# A nanobody against a Cystobacterineae TonB family protein

The target, an energy transducer TonB family protein from Cystobacterineae (possibly a single domain of it): MWIPTLVLCVLSATAEVPVTPPVPLEAPPPVLPAHVPPPEIPATVLLRVTIDTAGEVSHVEVRQTAGVHFDRAAMAAAVKWRFQPARRGDVPIEVRVDVPVTFVPPVHGHHLETVEASGHGP

The starting binder, a 117-residue nanobody: DVQLVESGGGVVQPGGSLRLSCVASGYTDTLLYMGWYRQAPGKEREKVAHIRFSGRIYYADSAKGRFTISRDESKNTVYLQMNSLRPEDTAAYYCRADDVFGGRDYWGQGTLVTVSS

Structure prediction before any mutation:
């Protein structure tokens, strides 16, 4: 299970009212299409996600690409996310947050063995 | 590029039911939501309902309690079940979708619903 890391960017108010960041409620992980192989090295898409006053994603920008397939998988996950909205005091506010989405390669010496490799286990 | 095709409109008596369908094709995996708008002759187009791909649903006041929106993700299809139809529901019904980029909205050609007494 993974949880998006949020980076809150908030405009300063003239009054010192505390701002609470958005809190993920549901954040299904990205899914690569079956025809896209996992990466050979970690591939990170940096998304900038606008979270509205209802806690819904209203806009997604790719700030740092990891290639079209990973970018699309990250954006397709983001459209399904839900949050508690950011708040200034008790008032929900719209915010834009940076979310890194990392696709990891299979672990070296991977557990997924073929039938031909079944005798490999000592 | 996304294409939306509506179906299911028709003529029905007051109190009747219709089920509208909207099939999305093309690059649909970055859509934020799909929904329904309607436009009666001489009136402004108004939102009826939408379903966000997060699963959250919105209904306009005129639709609450009578209409149900649902989505079949495997078919890229959104449905509007319209029950207890009234003459004031007579309109062209349009499917709409928005993508994550905020600058693209997509519209279908519309399907006509006539509720005649």
């Amino acid at each position: 299970m993974w949880i998006p890391t949020l980076v809150l960017c908030v405009l300063s108010a003239t009054a010192e009212v505390p701002v609470t960041p958005p809190v993920p409620l549901e954040a299904p992980p990205p899914v690569l299409p079956a025809h896209v192989p996992p990466p050979e090295i970690p591939a990170t898409v940096l998304l900038r996600v606008t979270i509205d006053t209802a806690g819904e994603v209203s806009h997604v920008e790719v700030r740092q690409t990891a290639g079209v397939h990973f970018d699309r998988a990250a954006m397709a996950a983001a459209v399904k996310w839900r949050f508690q909205p950011a708040r200034r005091g008790d008032v929900p506010i719209e915010v834009r947050v940076d979310v890194p989405v990392t696709f990891v390669p299979p672990v070296h010496g991977h557990h997924l063995e073929t039938v031909e490799a079944s005798g490999h286990g000592p | 590029d996304v294409q939306l095709v509506e179906s299911g409109g028709g003529v029905v008596q007051p109190g009747g039911s219709l089920r509208l369908s909207c099939v999305a094709s093309g690059y649909t995996d970055t859509l934020l939501y799909m929904g329904w708008y309607r436009q009666a002759p001489g009136k402004e187009r108004e939102k009826v309902a939408h379903i966000r791909f997060s699963g959250r649903i919105y209904y306009a006041d005129s639709a609450k309690g009578r209409f149900t929106i649902s989505r079949d993700e495997s078919k890229n299809t959104v449905y509007l079940q319209m029950n207890s139809l009234r003459p004031e529901d007579t309109a062209a019904y349009y499917c709409r979708a928005d993508d994550v980029f905020g600058g693209r909205d997509y519209w279908g050609q519309g399907t006509l619903v006539t509720v005649s007494s």

The site on the target combines a helical face (Val68, Arg72, Met75, Ala76, Val79, Lys80), strand residues (Ser58, His59, Val60, Arg82) and loop residues (Asp52, Ala54, Glu56, Val57). Initially, the binder's CDR1 lies on the helical face and reaches Val57 and Ser58. CDR2 gathers around the target's Glu56 and Lys80, while CDR3 meets His59, Val60, Met75 and Val79. Numbering runs sequentially along each chain and follows no antibody scheme.

All structures and outcomes here are computed predictions, and none has been checked in the laboratory. Each variant is built on, and compared with, the incumbent, the best design up to that point.

## 1. Positions 31 and 101

With isoleucine in place of Leu31 in CDR1 and tyrosine in place of Phe101 in CDR3, the variant ranks higher than the starting design and becomes the incumbent. Position 31 only grazes the target's Val79 with either side chain. Phe101 rests on the target's Met75 and hydrogen-bonds through its backbone to His59; tyrosine gives up that bond but lies against both Met75 and Arg72. A ring with a polar tip plausibly suits this boundary between nonpolar and charged surface.

The binder's Thr30 also gains contact with the target's Ala76, and Val100 with Met75, although Val100 loses its backbone hydrogen bond to Val60. The benefit cannot be assigned to either mutation alone.

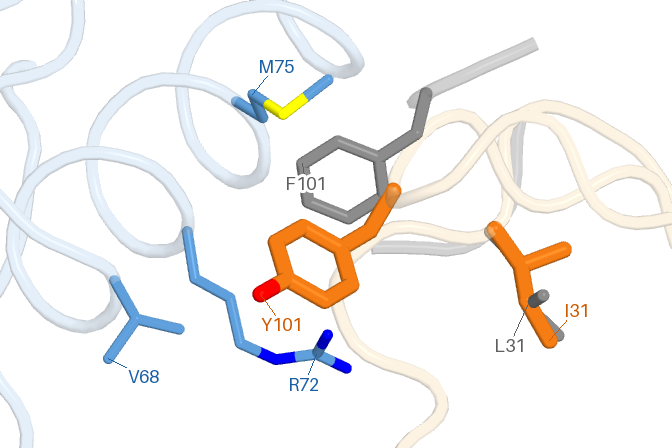
Tyrosine in place of Phe101 and isoleucine in place of Leu31 near the target's Val68, Arg72 and Met75, with the old binder laid onto the new pose (old side chains gray, new ones orange, target residues blue). Each close-up shows one of several predicted models, with close polar atoms joined by dashes; only those that persist from model to model count as bonds in the text.

## 2. Positions 27 and 56

Threonine in place of Tyr27 in CDR1, together with isoleucine in place of Arg56 in CDR2, ranks far lower, and the binder cannot be placed reliably. In the incumbent, Tyr27 just brushes the target's Arg72, and Arg56 lies against the target's Glu56. A branched hydrocarbon may be a poor neighbor for that acid, but either mutation could be responsible.

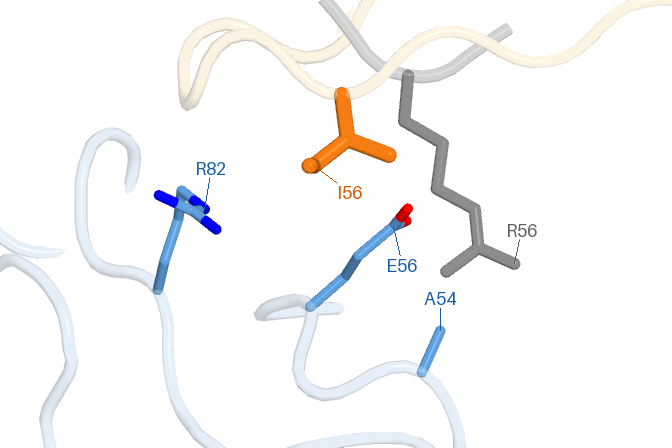
Isoleucine in place of the binder's Arg56, with the target's Ala54, Glu56 and Arg82.

## 3. Positions 32 and 53

Proline in place of Leu32 in CDR1 and tyrosine in place of Phe53 in CDR2 make predicted binding much weaker, with no dependable pose. Leu32 sits against the target's Val57, Ser58 and Val79, and Phe53 against Lys80. Proline has less reach than leucine and constrains the backbone, so it may undo that packing. The added hydroxyl at 53 is not tested separately.

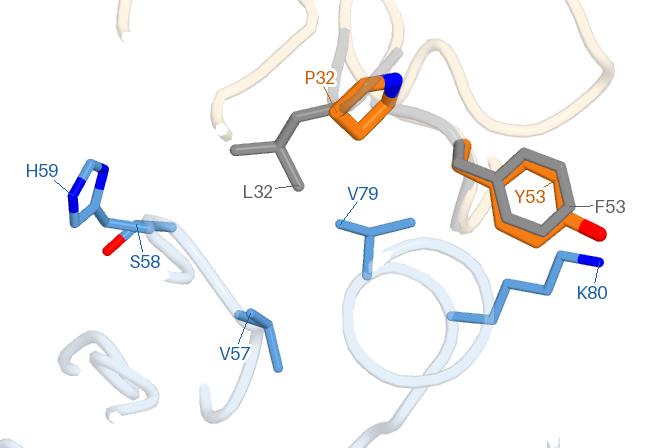
Proline in place of Leu32 and tyrosine in place of Phe53, with the target's Val57, Ser58, His59, Val79 and Lys80.

## 4. Positions 52 and 100

A variant with tyrosine in place of Arg52 in CDR2 and threonine in place of Val100 in CDR3 ranks far below the incumbent and has no trustworthy pose. Arg52 leans on the target's Glu56 and hydrogen-bonds to the backbone of Val57. Val100 occupies the nonpolar patch formed by the target's Val60, Met75 and Val79. Losing a positive charge beside an acid could be costly, as could putting a hydroxyl into that patch.

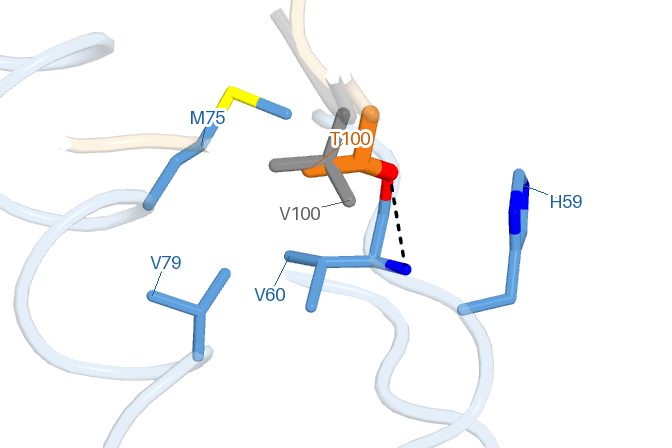
Threonine in place of Val100, with the target's His59, Val60, Met75 and Val79.

## 5. Positions 53 and 103

Histidine in place of Phe53 and asparagine in place of Gly103 in CDR3 give stronger predicted binding, and both are carried forward. Histidine keeps a ring against the target's Lys80, and its greater polarity may suit that charged surface. Asparagine lightly touches the target's His59, where glycine has no lasting contact. These small differences do not reveal which mutation helps.

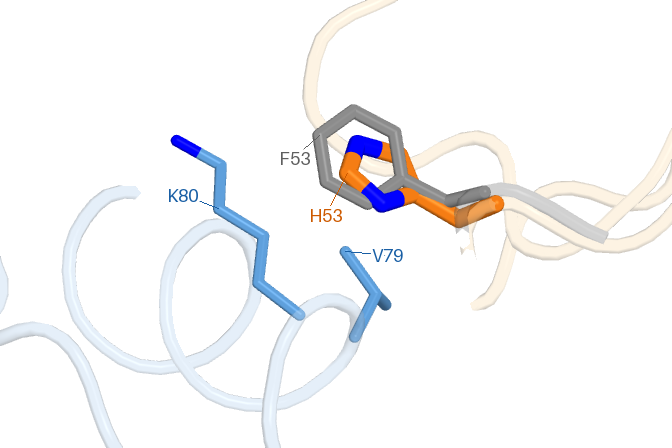
Histidine in place of Phe53, with the target's Val79 and Lys80.

## 6. Positions 30 and 56

With glycine in place of Thr30 in CDR1 and tyrosine in place of Arg56, the design ranks much lower and its pose is uncertain. In the incumbent, Thr30 hydrogen-bonds to the target's Arg72 and fits against Arg72, Met75 and Ala76. Glycine has no side chain to offer there. The binder's Arg56 contacts the target's Ala54 and Glu56 and forms a salt bridge with Asp52, which tyrosine cannot do. This pair alone does not separate the losses.

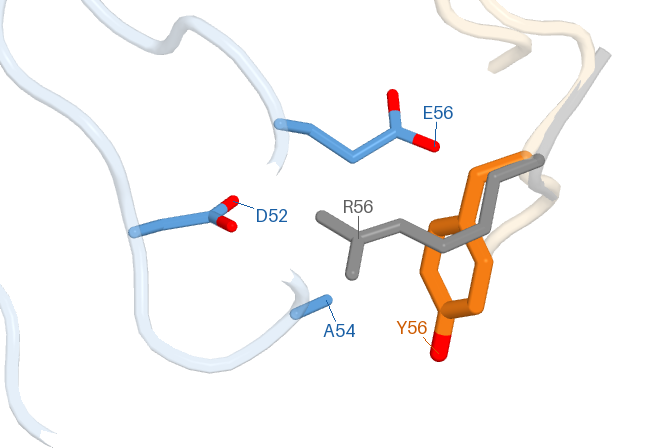
Tyrosine in place of the binder's Arg56 near the target's Asp52, Ala54 and Glu56, with the variant laid onto the earlier design's pose.

## 7. Position 30

Phenylalanine in place of Thr30 makes predicted binding far weaker, and no convincing pose emerges. Here the effect belongs to one position. The ring lacks threonine's hydroxyl, a natural partner for the target's Arg72, and is probably too bulky for the space beside Met75 and Ala76.

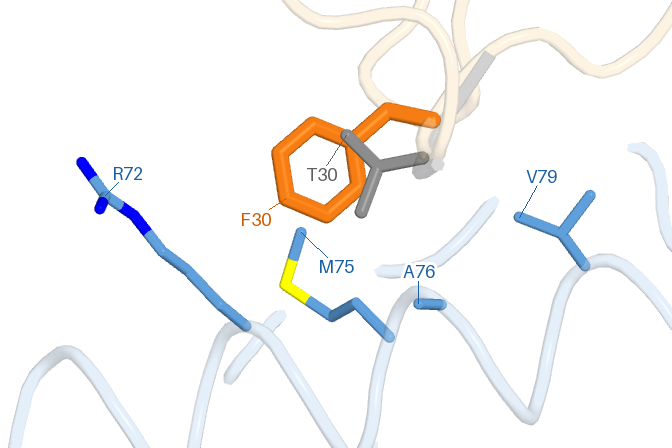
Phenylalanine in place of Thr30, with the target's Arg72, Met75, Ala76 and Val79.

## 8. Position 54

Glycine in place of Ser54 in CDR2 leaves the ranking essentially unchanged, so the incumbent stays. Serine's hydrogen bond to the target's Glu56 disappears, as does a salt bridge between the binder's Arg52 and the target's Asp52. These polar links appear to contribute little, perhaps because water can satisfy the same groups.

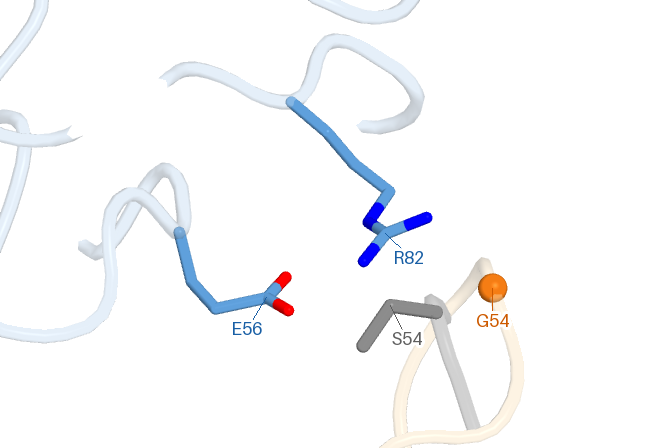
Glycine in place of Ser54, with the target's Glu56 and Arg82.

## 9. Position 98

Arginine in place of Asp98 in CDR3 ranks higher and is carried forward. Aspartate has no persistent contact with the target, and arginine only skims its His59. The binder's Tyr101, however, now also reaches the target's Val68, while the salt bridge from Arg52 to the target's Asp52 is lost. The benefit may be indirect, with the charge reversal changing how CDR3 sits against the helical face.

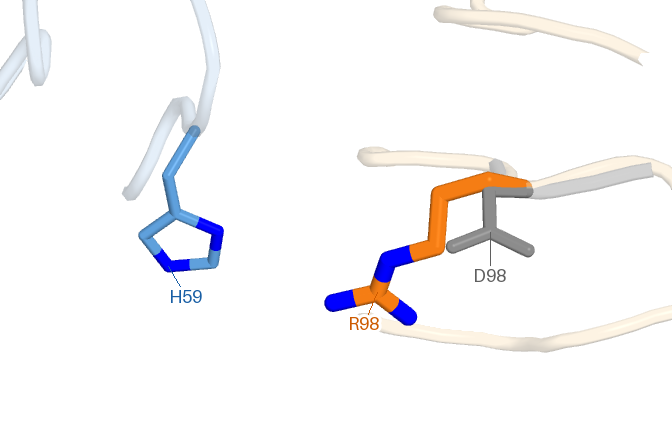
Arginine in place of Asp98, with the target's His59.

## 10. Positions 30 and 32

Combining valine in place of Thr30 with tryptophan in place of Leu32 ranks far lower, leaving the binder without a well-defined position. Valine matches threonine's shape but has no hydroxyl for the target's Arg72. Tryptophan may overfill the space leucine occupies against the target's Val57, Ser58 and Val79. Either could explain the drop.

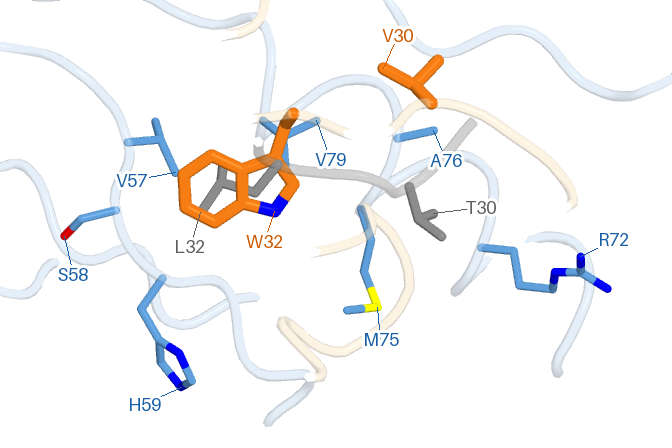
Tryptophan in place of Leu32 and valine in place of Thr30, with the target's Val57, Ser58, Arg72, Met75, Ala76 and Val79.

## 11. Positions 100 and 101

Predicted binding is much weaker with tyrosine in place of Val100 and aspartate in place of Tyr101. Tyr100 keeps contact with the target's Val60 and Met75 and adds a backbone hydrogen bond to Val60, but misses Val79. Asp101 bonds through its backbone to the target's His59 and gives up the ring's packing against Val68, Arg72 and Met75.

The binder's Arg56 gains a hydrogen bond to the backbone of the target's Ala54, while Thr30 loses its bond to Arg72. The new hydrogen bonds seem a poor trade for the lost hold on the helical face.

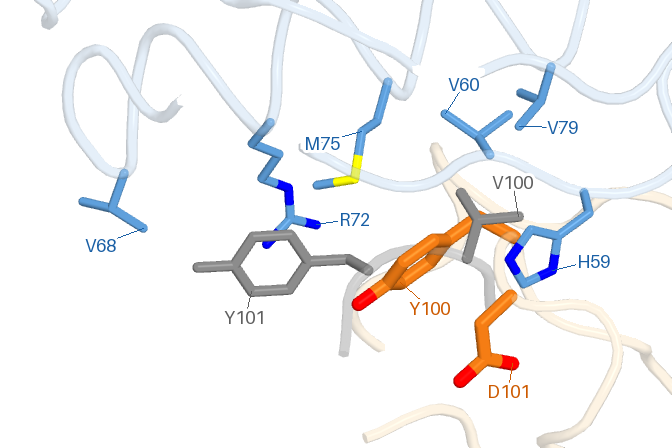
Tyrosine in place of Val100 and aspartate in place of Tyr101, with the target's His59, Val60, Val68, Arg72, Met75 and Val79.

## 12. Positions 29 and 30

Glycine in place of Asp29 and aspartate in place of Thr30 rank far lower, with no reliable pose. Asp29 forms a salt bridge with the target's Arg72 and touches Ala76. The mutations in effect move the acid one step along CDR1, which probably sacrifices that bridge and presses a charge against the target's nonpolar Met75 and Ala76.

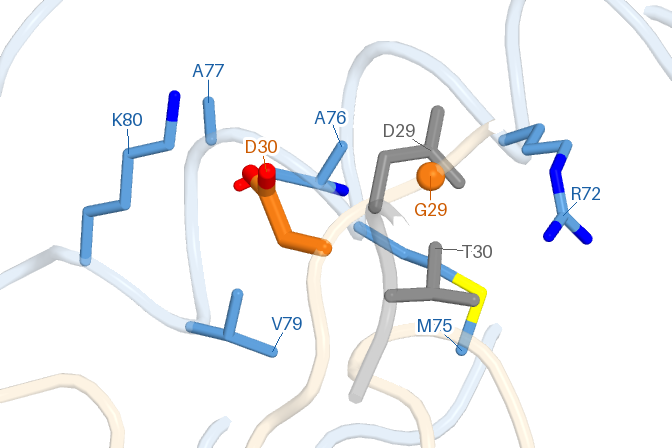
Aspartate in place of Thr30 and glycine in place of Asp29 near the target's Arg72, Met75 and Ala76, with the variant laid onto the earlier design's pose.

## 13. Position 27

With phenylalanine in place of Tyr27, predicted binding is far weaker and the pose is left in doubt. Only a hydroxyl is removed, and Tyr27 hydrogen-bonds to the target's Arg72 through its backbone, so the contacts do not explain so large an effect.

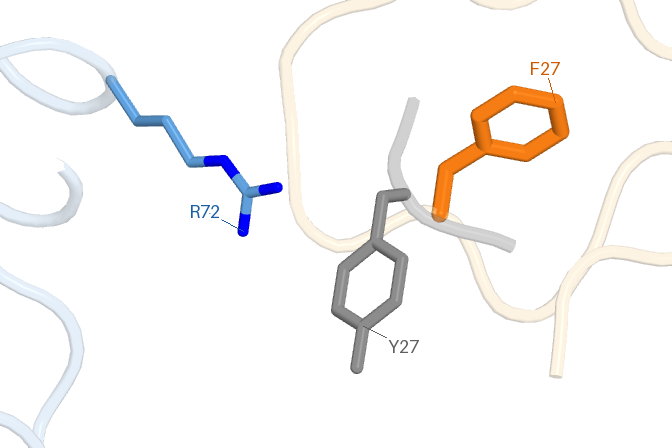
Phenylalanine in place of Tyr27, with the target's Arg72.

## 14. Positions 27 and 56

Aspartate in place of Tyr27, paired with tyrosine in place of Arg56, ranks about level with the incumbent and is not adopted. Asp27 retains the backbone hydrogen bond to the target's Arg72, and Tyr56 covers the target's Ala54 and Glu56 as arginine does. In this combination, neither a ring at 27 nor a positive charge at 56 is needed. That points toward Gly30 as the likelier problem in variant 6, although the background differs.

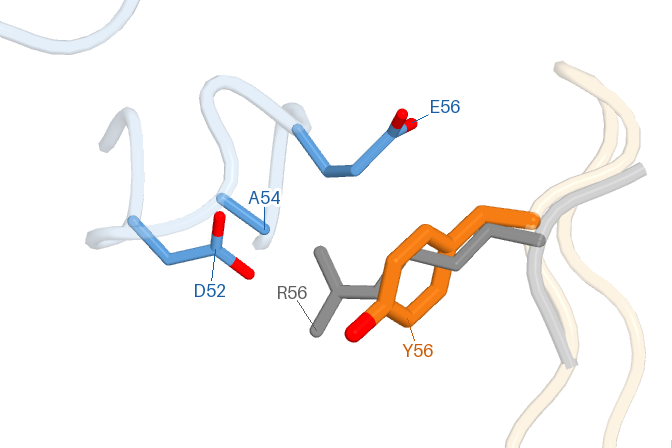
Tyrosine in place of the binder's Arg56, with the target's Asp52, Ala54 and Glu56.

## 15. Positions 30 and 56

The design ranks far lower with leucine in place of Thr30 and tyrosine in place of Arg56. Tyr56 again preserves contact with the target's Ala54 and Glu56. Leu30 still meets the target's Met75 and Ala76, but neither bonds to Arg72 nor rests against it.

Other contacts loosen too: the binder's Tyr27 loses its bond to the target's Arg72, Asp29 leaves Ala76, and Tyr101 leaves Val68, although His53 gains Val79. Since variant 14 tolerates Tyr56, leucine is the likelier cause.

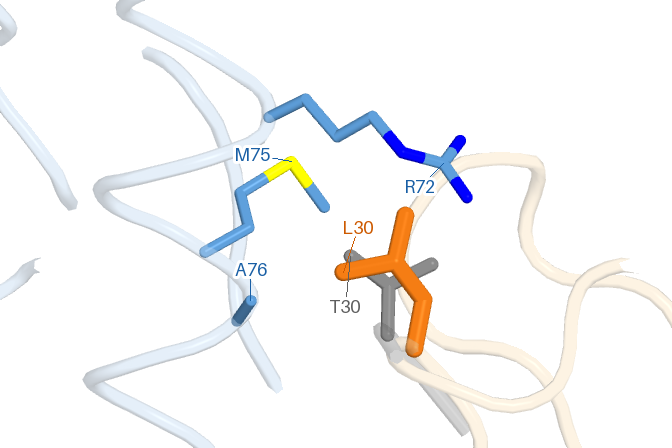
Leucine in place of Thr30, with the target's Arg72, Met75 and Ala76.

## 16. Position 103

Threonine in place of Asn103 gives much weaker predicted binding. Locally, only a faint touch on the target's His59 goes. Farther away, the binder's Tyr27 and Thr30 lose their hydrogen bonds to the target's Arg72, and Leu32 loses Val57, while His53 gains Val79 and Val100 gains a backbone bond to Val60. The branched side chain may reshape CDR3 and shift the whole binder, loosening CDR1.

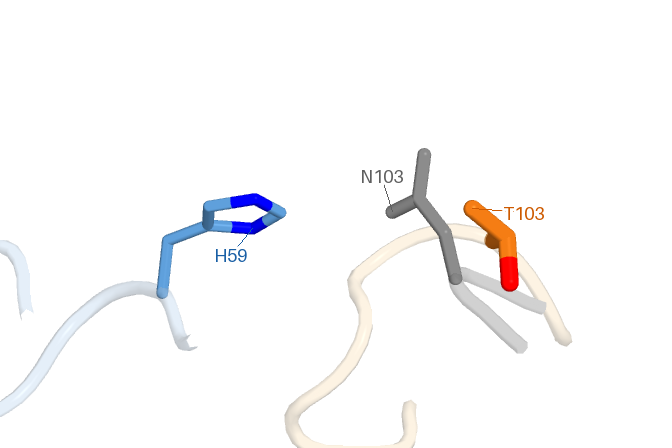
Threonine in place of Asn103, with the target's His59.

## The resulting design

The best design overall is variant 9: DVQLVESGGGVVQPGGSLRLSCVASGYTDTILYMGWYRQAPGKEREKVAHIRHSGRIYYADSAKGRFTISRDESKNTVYLQMNSLRPEDTAAYYCRARDVYGNRDYWGQGTLVTVSS

It carries Ile31, His53, Arg98, Tyr101 and Asn103, ranks far higher than the starting design, and has a confidently predicted interface.

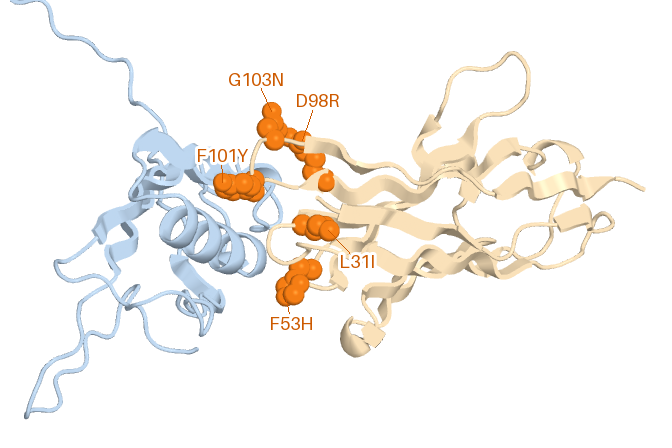
The whole final complex, with the target pale blue, the binder pale orange and the side chains that differ from the start as orange spheres.

## What the target wants from a binder

The predictions favor a close fit to the target's helical face, centered on Arg72. The binder surrounds that arginine with the backbone of residue 27, an acid at 29, threonine at 30 and tyrosine at 101. Position 30 appears to need a small side chain that can both pack and hydrogen-bond: every variant replacing it ranks far lower, though only phenylalanine is tested alone.

The best models also keep medium-sized aliphatic side chains, Leu32 and Val100, against the target's Val79 and its neighbors, and the ring at 101 across Val68 and Met75. Proline or tryptophan at 32, threonine or tyrosine at 100, and aspartate at 101 look best avoided, although each appears only alongside another mutation.

In CDR2, the predictions favor keeping Arg52 by the backbone of the target's Val57 and His53 against Lys80. There is more latitude at 54, which accepts glycine, and at 56, which accepts tyrosine alongside Asp27.

Residues with little side-chain contact still matter in these models, which prefer arginine to aspartate at 98, asparagine to threonine at 103, and tyrosine to phenylalanine at 27. Extra backbone hydrogen bonds to the target's His59 and Val60 do not appear worth a looser hold on the helical face.